The site on TonB, an energy transducer from Brumimicrobium, poses an awkward chemical problem. Along one helical face, small nonpolar patches lie among acidic and basic side chains, so a binder must cover the former without leaving the latter short of partners. The binder here was a 117-residue nanobody. All structures and binding effects were computed, and none has been tested experimentally.

Target: MKHLTLFLLSITFLFTSCGTIKVSNSDAIVEYPDVEAQYPGGAKAMSKYLANNIKYPEIAMELGDQGRVFVEFVIEKDGSISNVRVLRGVSNEIDAESVRVVSNMKNWTPAIYKRKYVRARARIPINYILE

Starting nanobody: QVQLQESGGGLVQAGGSLRLSCKASGISFRLVAMTWYRQAPGKERELVALILTDGRDFTVDSVKGRFTISRDNVQNTVYLEMNNLKPEDTAVYYCNAFDRDLYEPYWGQGTQVTVSS

The predicted pose of the binder on its target:
């Protein structure tokens, strides 16, 4: 009953506090959330996803197109992606491939602001390099 | 001059199917990704599907599993096969070359799709 019970209550309290993030009622995009949206497994997993799913467009290879694409999108309160667009592109097919691959990402954890899941922007660079 | 001619729209009951076609001319069709957009009354034009020149494609989550984009690079034609249509799919549908927002794409007349309940 003694010390073990008190520790269990404390641990339970911490777990329930961490696990009770509610969904915001607002549809406003939060520019500076307390916790940024996270790709499952973090940046390393995202880099692996991109490496495994991007295929250099053949037309872009033939034309010698290469460079860095900046893709912006919204991570919704349920972790889905919307409003995928290219902020700075390279060429038609490279930009289209970047939109395709980003749009197929799954299971993002939404951003948190004031202990609520919120809509937030994400921006990722994608490098296309010819050898 | 770029010409984009959408066709295949119409009135259909919920659960029905339509196949949209878009014949393109004046575009280097074999060099560019193609898209379908739609615009419902009072809403902004939104991307529905995109297909690269090699056939890799994407459809937005709201139509995934129901809509399929395809292209015929010989006929310079892009298609949108729409199955299990819902009233919320009611819109004017437009095809176009994929473009970043920095370039003004040529828009055709579009084709009206109306899904009754």
């Amino acid at each position: 009953m003694k010390h073990l019970t008190l520790f269990l209550l404390s641990i339970t309290f911490l777990f329930t506090s961490c696990g009770t993030i509610k969904v915001s009622n607002s549809d406003a995009i939060v520019e500076y959330p307390d916790v940024e949206a996270q790709y499952p497994g973090g940046a390393k997993a995202m880099s692996k996803y991109l490496a495994n799913n991007i295929k250099y467009p053949e037309i872009a290879m033939e034309l010698g197109d290469q460079g860095r694409v900046f893709v912006e999108f919204v991570i919704e309160k349920d972790g889905s992606i919307s409003n995928v667009r290219v902020l700075r592109g390279v060429s038609n097919e490279i930009d289209a491939e970047s939109v395709r691959v980003v749009s197929n990402m799954k299971n993002w954890t939404p951003a948190i602001y004031k202990r609520k899941y919120v809509r937030a922007r994400a921006r990722i660079p994608i490098n296309y390099i010819l050898e | 001059q770029v010409q984009l001619q959408e066709s295949g729209g119409g009135l259909v009951q919920a659960g029905g199917s339509l196949r949209l076609s878009c014949k393109a001319s004046g575009i280097s069709f074999r060099l560019v990704a193609m898209t379908w957009y739609r615009q419902a009354p009072g809403k902004e034009r939104e991307l529905v599907a995109l297909i690269l020149t090699d056939g890799r494609d994407f459809t937005v989550d709201s139509v995934k599993g129901r809509f399929t984009i395809s292209r015929d690079n010989v006929q310079n034609t892009v298609y949108l096969e729409m199955n299990n249509l819902k009233p919320e799919d009611t819109a004017v549908y437009y095809c176009n070359a994929f473009d970043r927002d920095l370039y003004e794409p040529y828009w055709g007349q579009g084709t009206q799709v109306t899904v009754s309940s």

Numbering runs sequentially along each chain, rather than by an antibody scheme. All mutations are in the nanobody, and each mutant was built on and compared with the current lead, initially the starting design.

## Mutant 1: two tryptophans

With p.Arg100Trp + p.Asp101Trp, predicted affinity fell sharply. In CDR3, the binder's Arg100 had formed a salt bridge with target Asp95, while Asp101 only grazed target Arg85. Tryptophan cannot replace that charge pairing, though the mutant gave no reliable pose to confirm the cause.

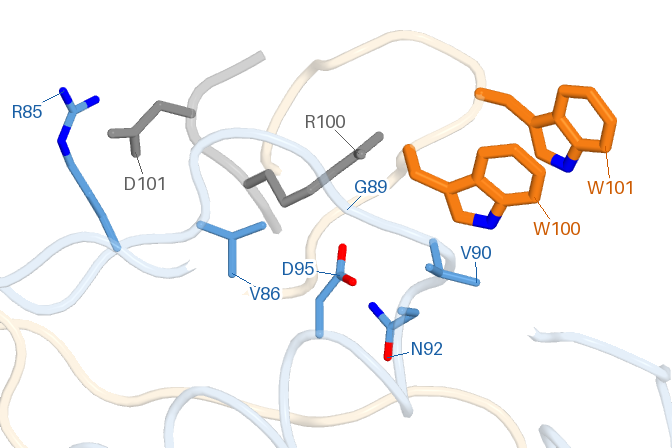
p.Arg100Trp + p.Asp101Trp overlaid on the earlier pose near target Arg85 and Asp95, with old side chains gray, new ones orange and target residues blue. Dashes in these pictures mark polar contacts in a single prediction; the description keeps to bonds found in a majority of the models.

## Mutant 2: smaller CDR3 side chains

Computed binding went down for p.Phe98Leu + p.Arg100Ala. Leu98 kept the backbone hydrogen bond to target Asn92 but lost the ring's contacts with Asp95, Ala96 and Val99. Ala100 touched target Ser91 and gave up the salt bridge. Either loss could have mattered.

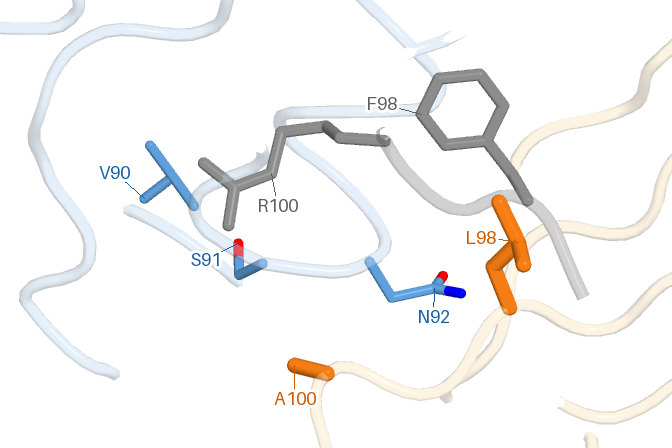
p.Phe98Leu + p.Arg100Ala near target Val90, Ser91 and Asn92, with the old binder overlaid on the new pose.

## Mutant 3: valine and lysine

The pair p.Ala33Val + p.Arg56Lys was expected to reduce affinity greatly. In a shifted pose, CDR1's Val33 met target Glu93 and Ala96 but lost alanine's backbone hydrogen bonds. In CDR2, Arg56 had engaged target Lys55 and formed a salt bridge with Glu97. Lysine found no stable partner, suggesting that charge alone was insufficient.

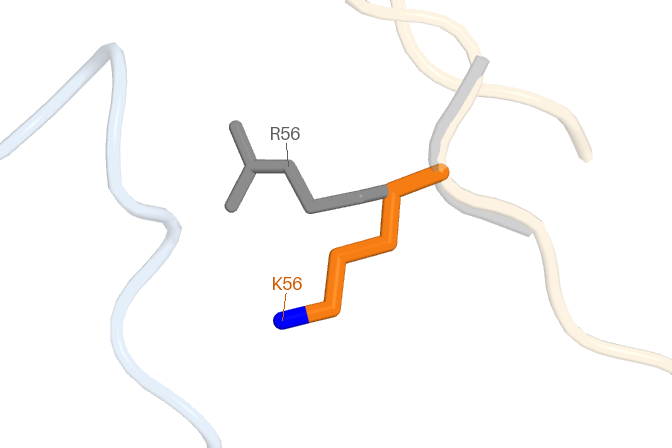
p.Arg56Lys, with the old binder overlaid on the new pose and no target residue close enough to draw.

## Mutant 4: branched side chains

Predicted affinity dropped steeply with p.Ala33Val + p.Asp57Ile, and the complex could not be modeled with confidence. Ala33's backbone had bonded to target Asn92 and Glu93, whereas Asp57 merely brushed target Arg100. Valine's branching may have disturbed that close approach.

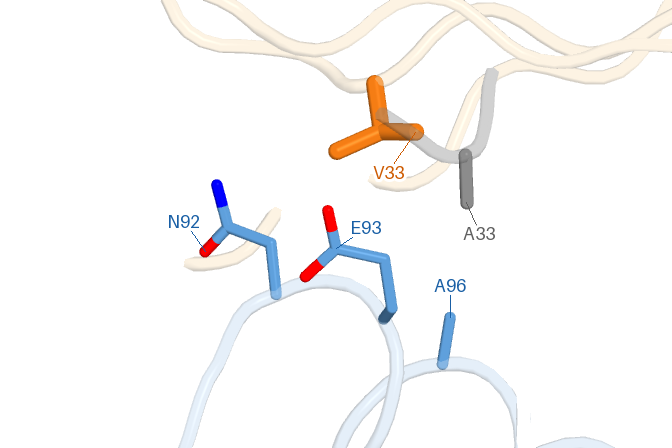
p.Ala33Val beside target Asn92, Glu93 and Ala96.

## Mutant 5: CDR2 positions 52 and 56

For p.Leu52Tyr + p.Arg56Leu, computed binding went far down. Leu52 had rested against target Glu93, Ala96 and Glu97, and leucine at 56 could not reproduce arginine's salt bridge to Glu97. No dependable pose emerged to show how tyrosine fitted.

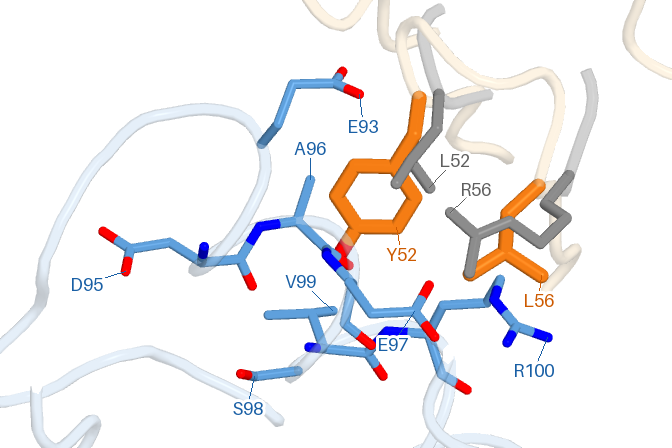
p.Leu52Tyr + p.Arg56Leu overlaid on the earlier pose near target Glu93, Ala96, Glu97 and Arg100.

## Mutant 6: CDR2 positions 57 and 58

With p.Asp57His + p.Phe58Trp, predicted affinity rose, making this the current lead. Like aspartate, His57 scarcely reached target Arg100, and Trp58 covered target Arg100 and Ser103 as phenylalanine had. Framework Lys64 lost its hydrogen bond to target Asn104. The contacts did not explain the gain, although a broader ring might bury more surface.

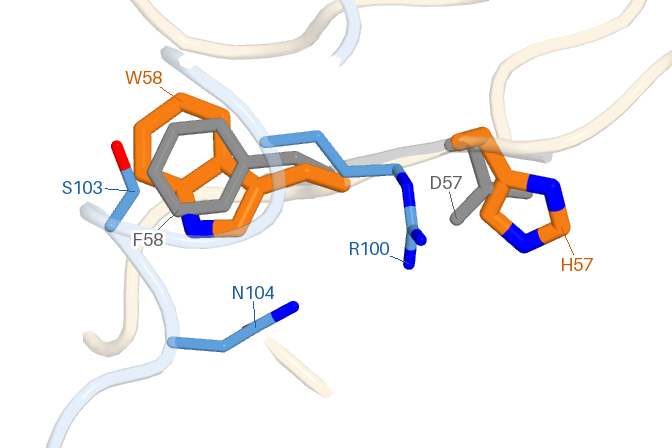
p.Asp57His + p.Phe58Trp beside target Arg100, Ser103 and Asn104.

## Mutant 7: tryptophan and tyrosine

Combining p.Arg56Trp + p.Phe98Tyr was expected to reduce affinity severely, and left the pose uncertain. Trp56 removed the charge paired with target Glu97, while Tyr98 added a hydroxyl to the ring that had covered target Ala96 and Val99.

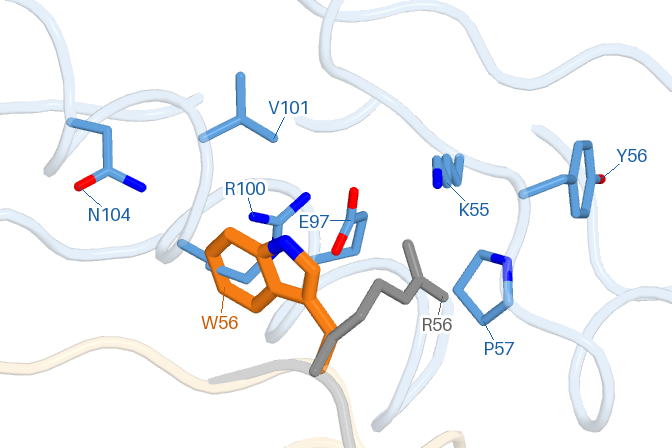
p.Arg56Trp overlaid on the earlier pose near target Lys55, Glu97 and Arg100.

## Mutant 8: phenylalanine and glutamine

Computed binding went up with p.Leu52Phe + p.His57Gln, and both were carried forward in the current lead. Phe52 lay against the same target residues as leucine had (Glu93, Ala96, Glu97 and Arg100), while Gln57 made no lasting contact. The ring may have fitted better over alanine and the carbon stems of its charged neighbors, but neither mutation was isolated.

Elsewhere, CDR1 lost some packing, and its backbone bond to target Asn92 passed from Ala33 to Leu31. Framework Glu44 gained a hydrogen bond to target Asn83 but approached the like-charged Glu76.

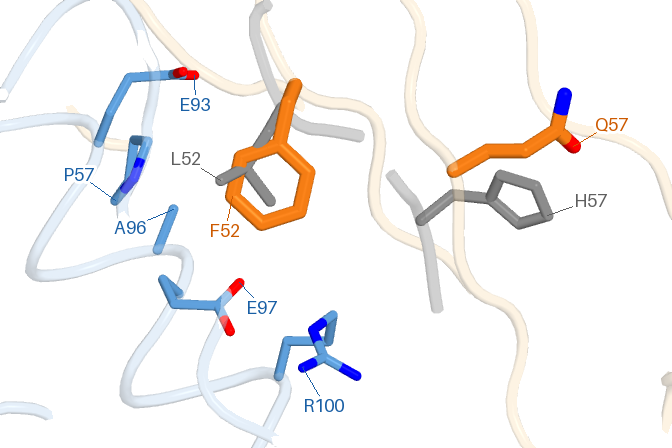
p.Leu52Phe + p.His57Gln with target Glu93, Ala96, Glu97 and Arg100.

## Mutant 9: lysine and tyrosine

A large fall in predicted affinity followed p.Thr53Lys + p.Phe98Tyr. Lys53 kept the backbone bond to target Glu93 and reached Ile59, but lost threonine's side-chain hydrogen bond without forming a salt bridge. Tyr98 retained the ring's contacts and added target Val86 and a backbone bond to Asn92, evidently without rescuing the pair.

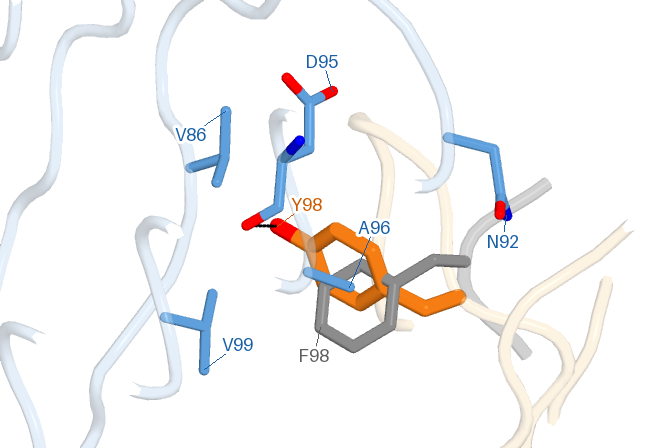
p.Phe98Tyr among target Val86, Asn92, Asp95, Ala96 and Val99.

## Mutant 10: moving a hydroxyl

Introducing p.Phe52Tyr + p.Thr53Leu sent computed binding sharply down. Tyr52 gained a hydrogen bond to target Glu97 but left Arg100. Leu53, like lysine before it, touched target Ile59 and lost the side-chain bond to Glu93. In both mutants the binder's Asp54 approached target Glu58, a possible source of repulsion.

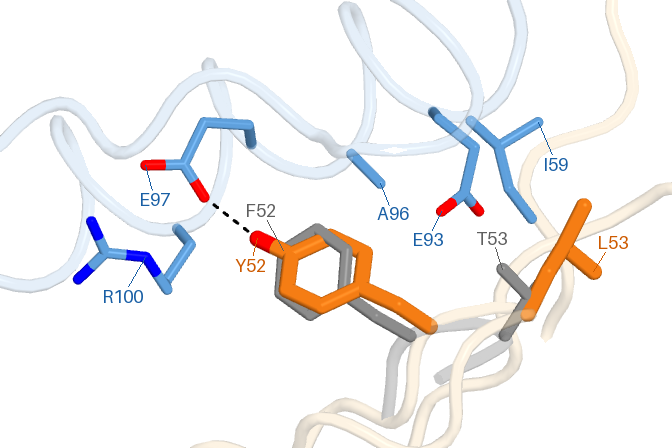
p.Phe52Tyr + p.Thr53Leu near target Ile59, Glu93, Glu97 and Arg100.

## Mutant 11: both phenylalanines

The mutations p.Phe52Thr + p.Phe98Tyr were expected to reduce affinity substantially, and no trustworthy pose was found. The two rings had flanked target Ala96. Threonine was probably too small to cover Phe52's patch, although Tyr98 may have shared the blame.

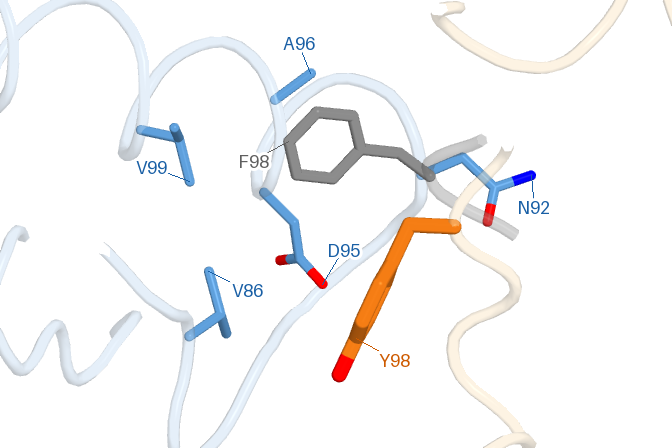
p.Phe98Tyr overlaid on the earlier pose near target Asp95, Ala96 and Val99.

## Mutant 12: moving a ring

Predicted affinity fell a long way with p.Leu50Phe + p.Phe98Val. Phe50 extended leucine's contact with target Ala96 to Val99 and Arg100, but Val98 left the Asp95, Ala96 and Val99 patch and only skimmed Asn92. A ring supplied from CDR2 apparently could not replace the one from CDR3.

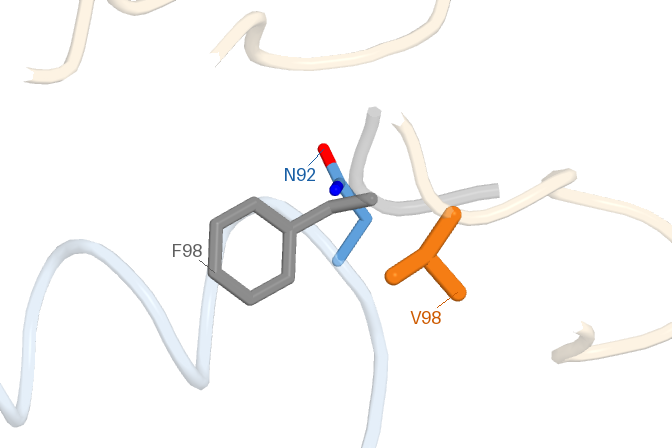
p.Phe98Val near target Asn92, with the old binder overlaid on the new pose.

## Mutant 13: positions 33 and 58

For p.Ala33Val + p.Trp58Phe, computed binding went down. Val33 pressed on target Glu93 and Ala96, which alanine now only grazed. Phe58 still covered target Arg100, Ser103 and Asn104, but lacked the hydrogen bond to Asn104 that tryptophan made in the current lead. That suggested a role for the indole NH, though valine could also have been responsible.

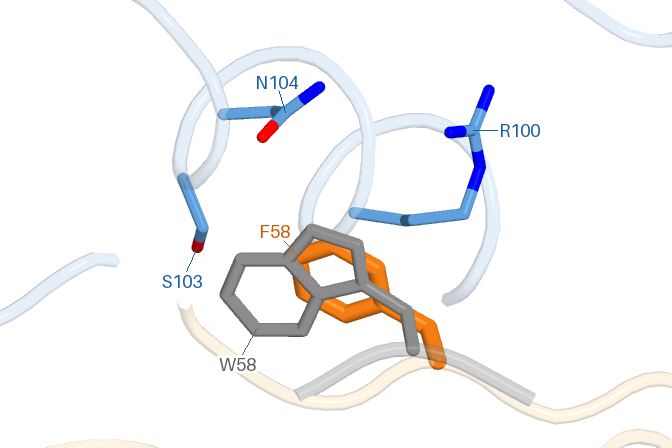
p.Trp58Phe beside target Arg100, Ser103 and Asn104.

## Mutant 14: leucine and arginine

With p.Val32Leu + p.Phe52Arg, predicted affinity plunged. The nanobody adopted a different pose, in which Leu32 lost valine's faint contacts with target Asn92 and Glu93. Arg52 touched target Leu63 and formed salt bridges with Asp65 and Glu93, but abandoned Ala96. New ion pairs seemingly could not make up for the original fit.

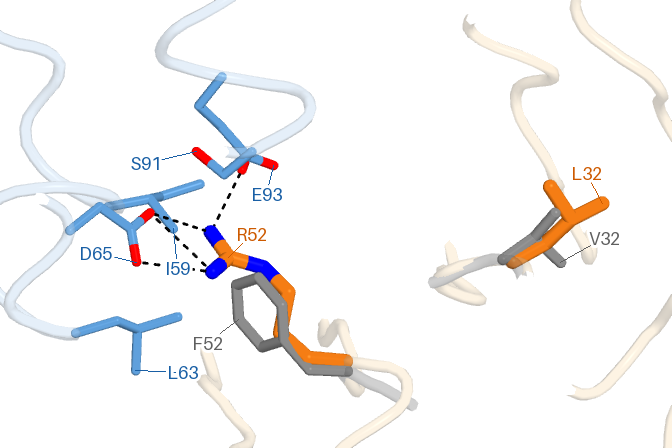
p.Val32Leu + p.Phe52Arg near target Leu63, Asp65 and Glu93, with the old binder overlaid on the new pose.

## Mutant 15: flexible side chains

The combination p.Phe52Met + p.Arg56Lys was expected to reduce affinity considerably. Met52 preserved most of the ring's contacts, trading target Arg100 for Pro57. Lys56 again failed to hold the target, perhaps lacking the reach and broad guanidinium group that let arginine engage Glu97.

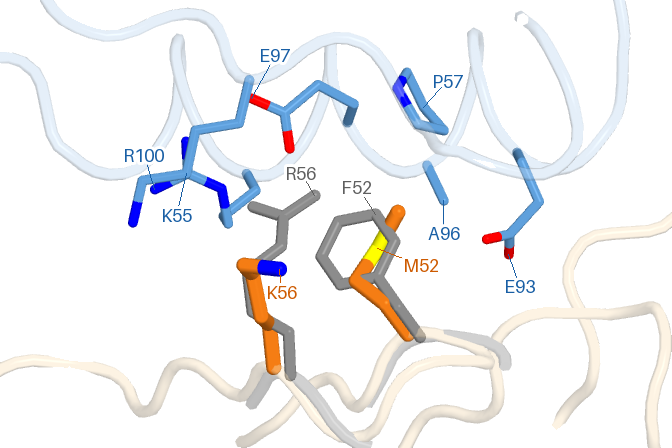
p.Phe52Met + p.Arg56Lys near target Lys55, Pro57, Ala96 and Glu97.

## Mutant 16: isoleucine and glutamine

Computed binding dropped heavily for p.Phe52Ile + p.Arg100Gln, with no convincing pose. In the current lead, the binder's Arg100 lay along target Gly89 to Asn92, bonded to the Val90 backbone and paired with Asp95. Glutamine is shorter and neutral, while isoleucine removed the flat ring from position 52.

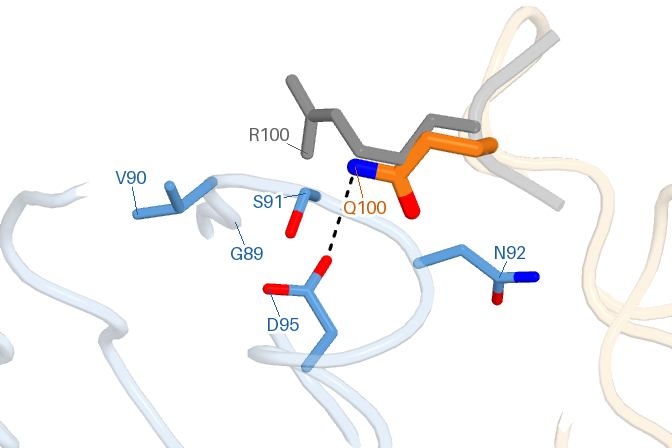
p.Arg100Gln near target Gly89, Val90, Ser91, Asn92 and Asp95.

## Mutant 17: neutral polar side chains

Predicted affinity fell steeply with p.Arg56Gln + p.Trp58Ser. The pose was unresolved, but glutamine could not supply a salt bridge to target Glu97, and serine offered little to replace tryptophan's cover over target Arg100, Ser103 and Asn104.

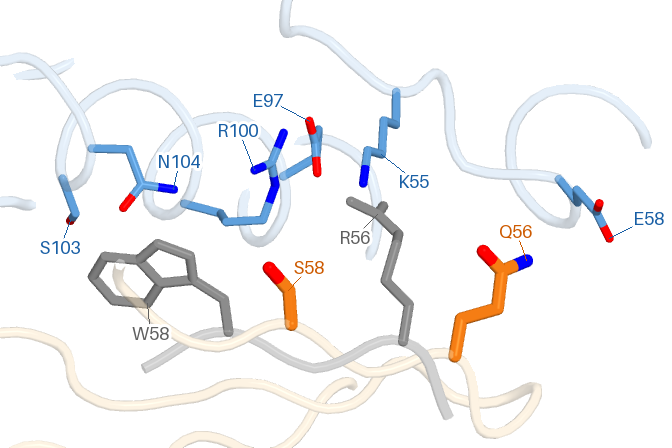
p.Arg56Gln + p.Trp58Ser near target Lys55, Glu97, Arg100 and Asn104.

## What this target wants

The best design overall was mutant 8, carrying p.Leu52Phe + p.Asp57Gln + p.Phe58Trp relative to the start. It had higher predicted affinity and a confidently modeled interface.

Final nanobody: QVQLQESGGGLVQAGGSLRLSCKASGISFRLVAMTWYRQAPGKERELVALIFTDGRQWTVDSVKGRFTISRDNVQNTVYLEMNNLKPEDTAVYYCNAFDRDLYEPYWGQGTQVTVSS

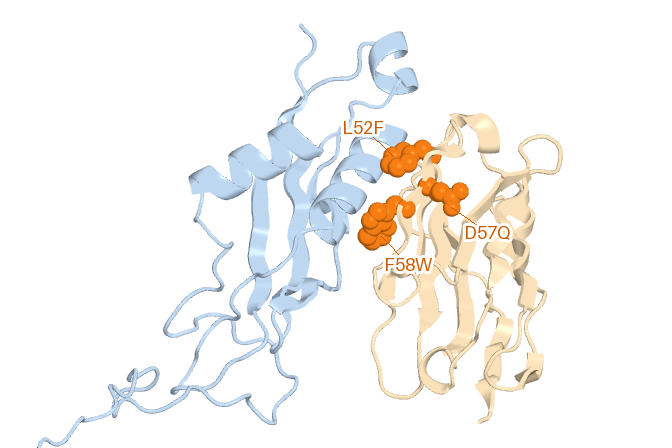
The final complex, with the target pale blue, the binder pale orange and side chains that differ from the start shown as orange spheres.

Every mutant changed two residues, so preferences at single positions remain inferences. The predictions favored aromatic cover along the target helix: the binder's Phe52 and Phe98 around Ala96, supported by Leu50, and Trp58 over Arg100 to Asn104.

They also favored specific polar partners, with the binder's Arg56 at target Glu97, its Arg100 at Asp95 and Thr53's hydroxyl at Glu93. Framework Glu44 and Asp61 added salt bridges to target Arg119 and Lys106 but were never varied. Position 57 made little contact.

The modeled outcomes argued against replacing either arginine, even with lysine at 56, and against valine at 33 or longer side chains at 53. They also disfavored exchanging either phenylalanine for tyrosine or a nonaromatic residue, even when the replacement gained contacts.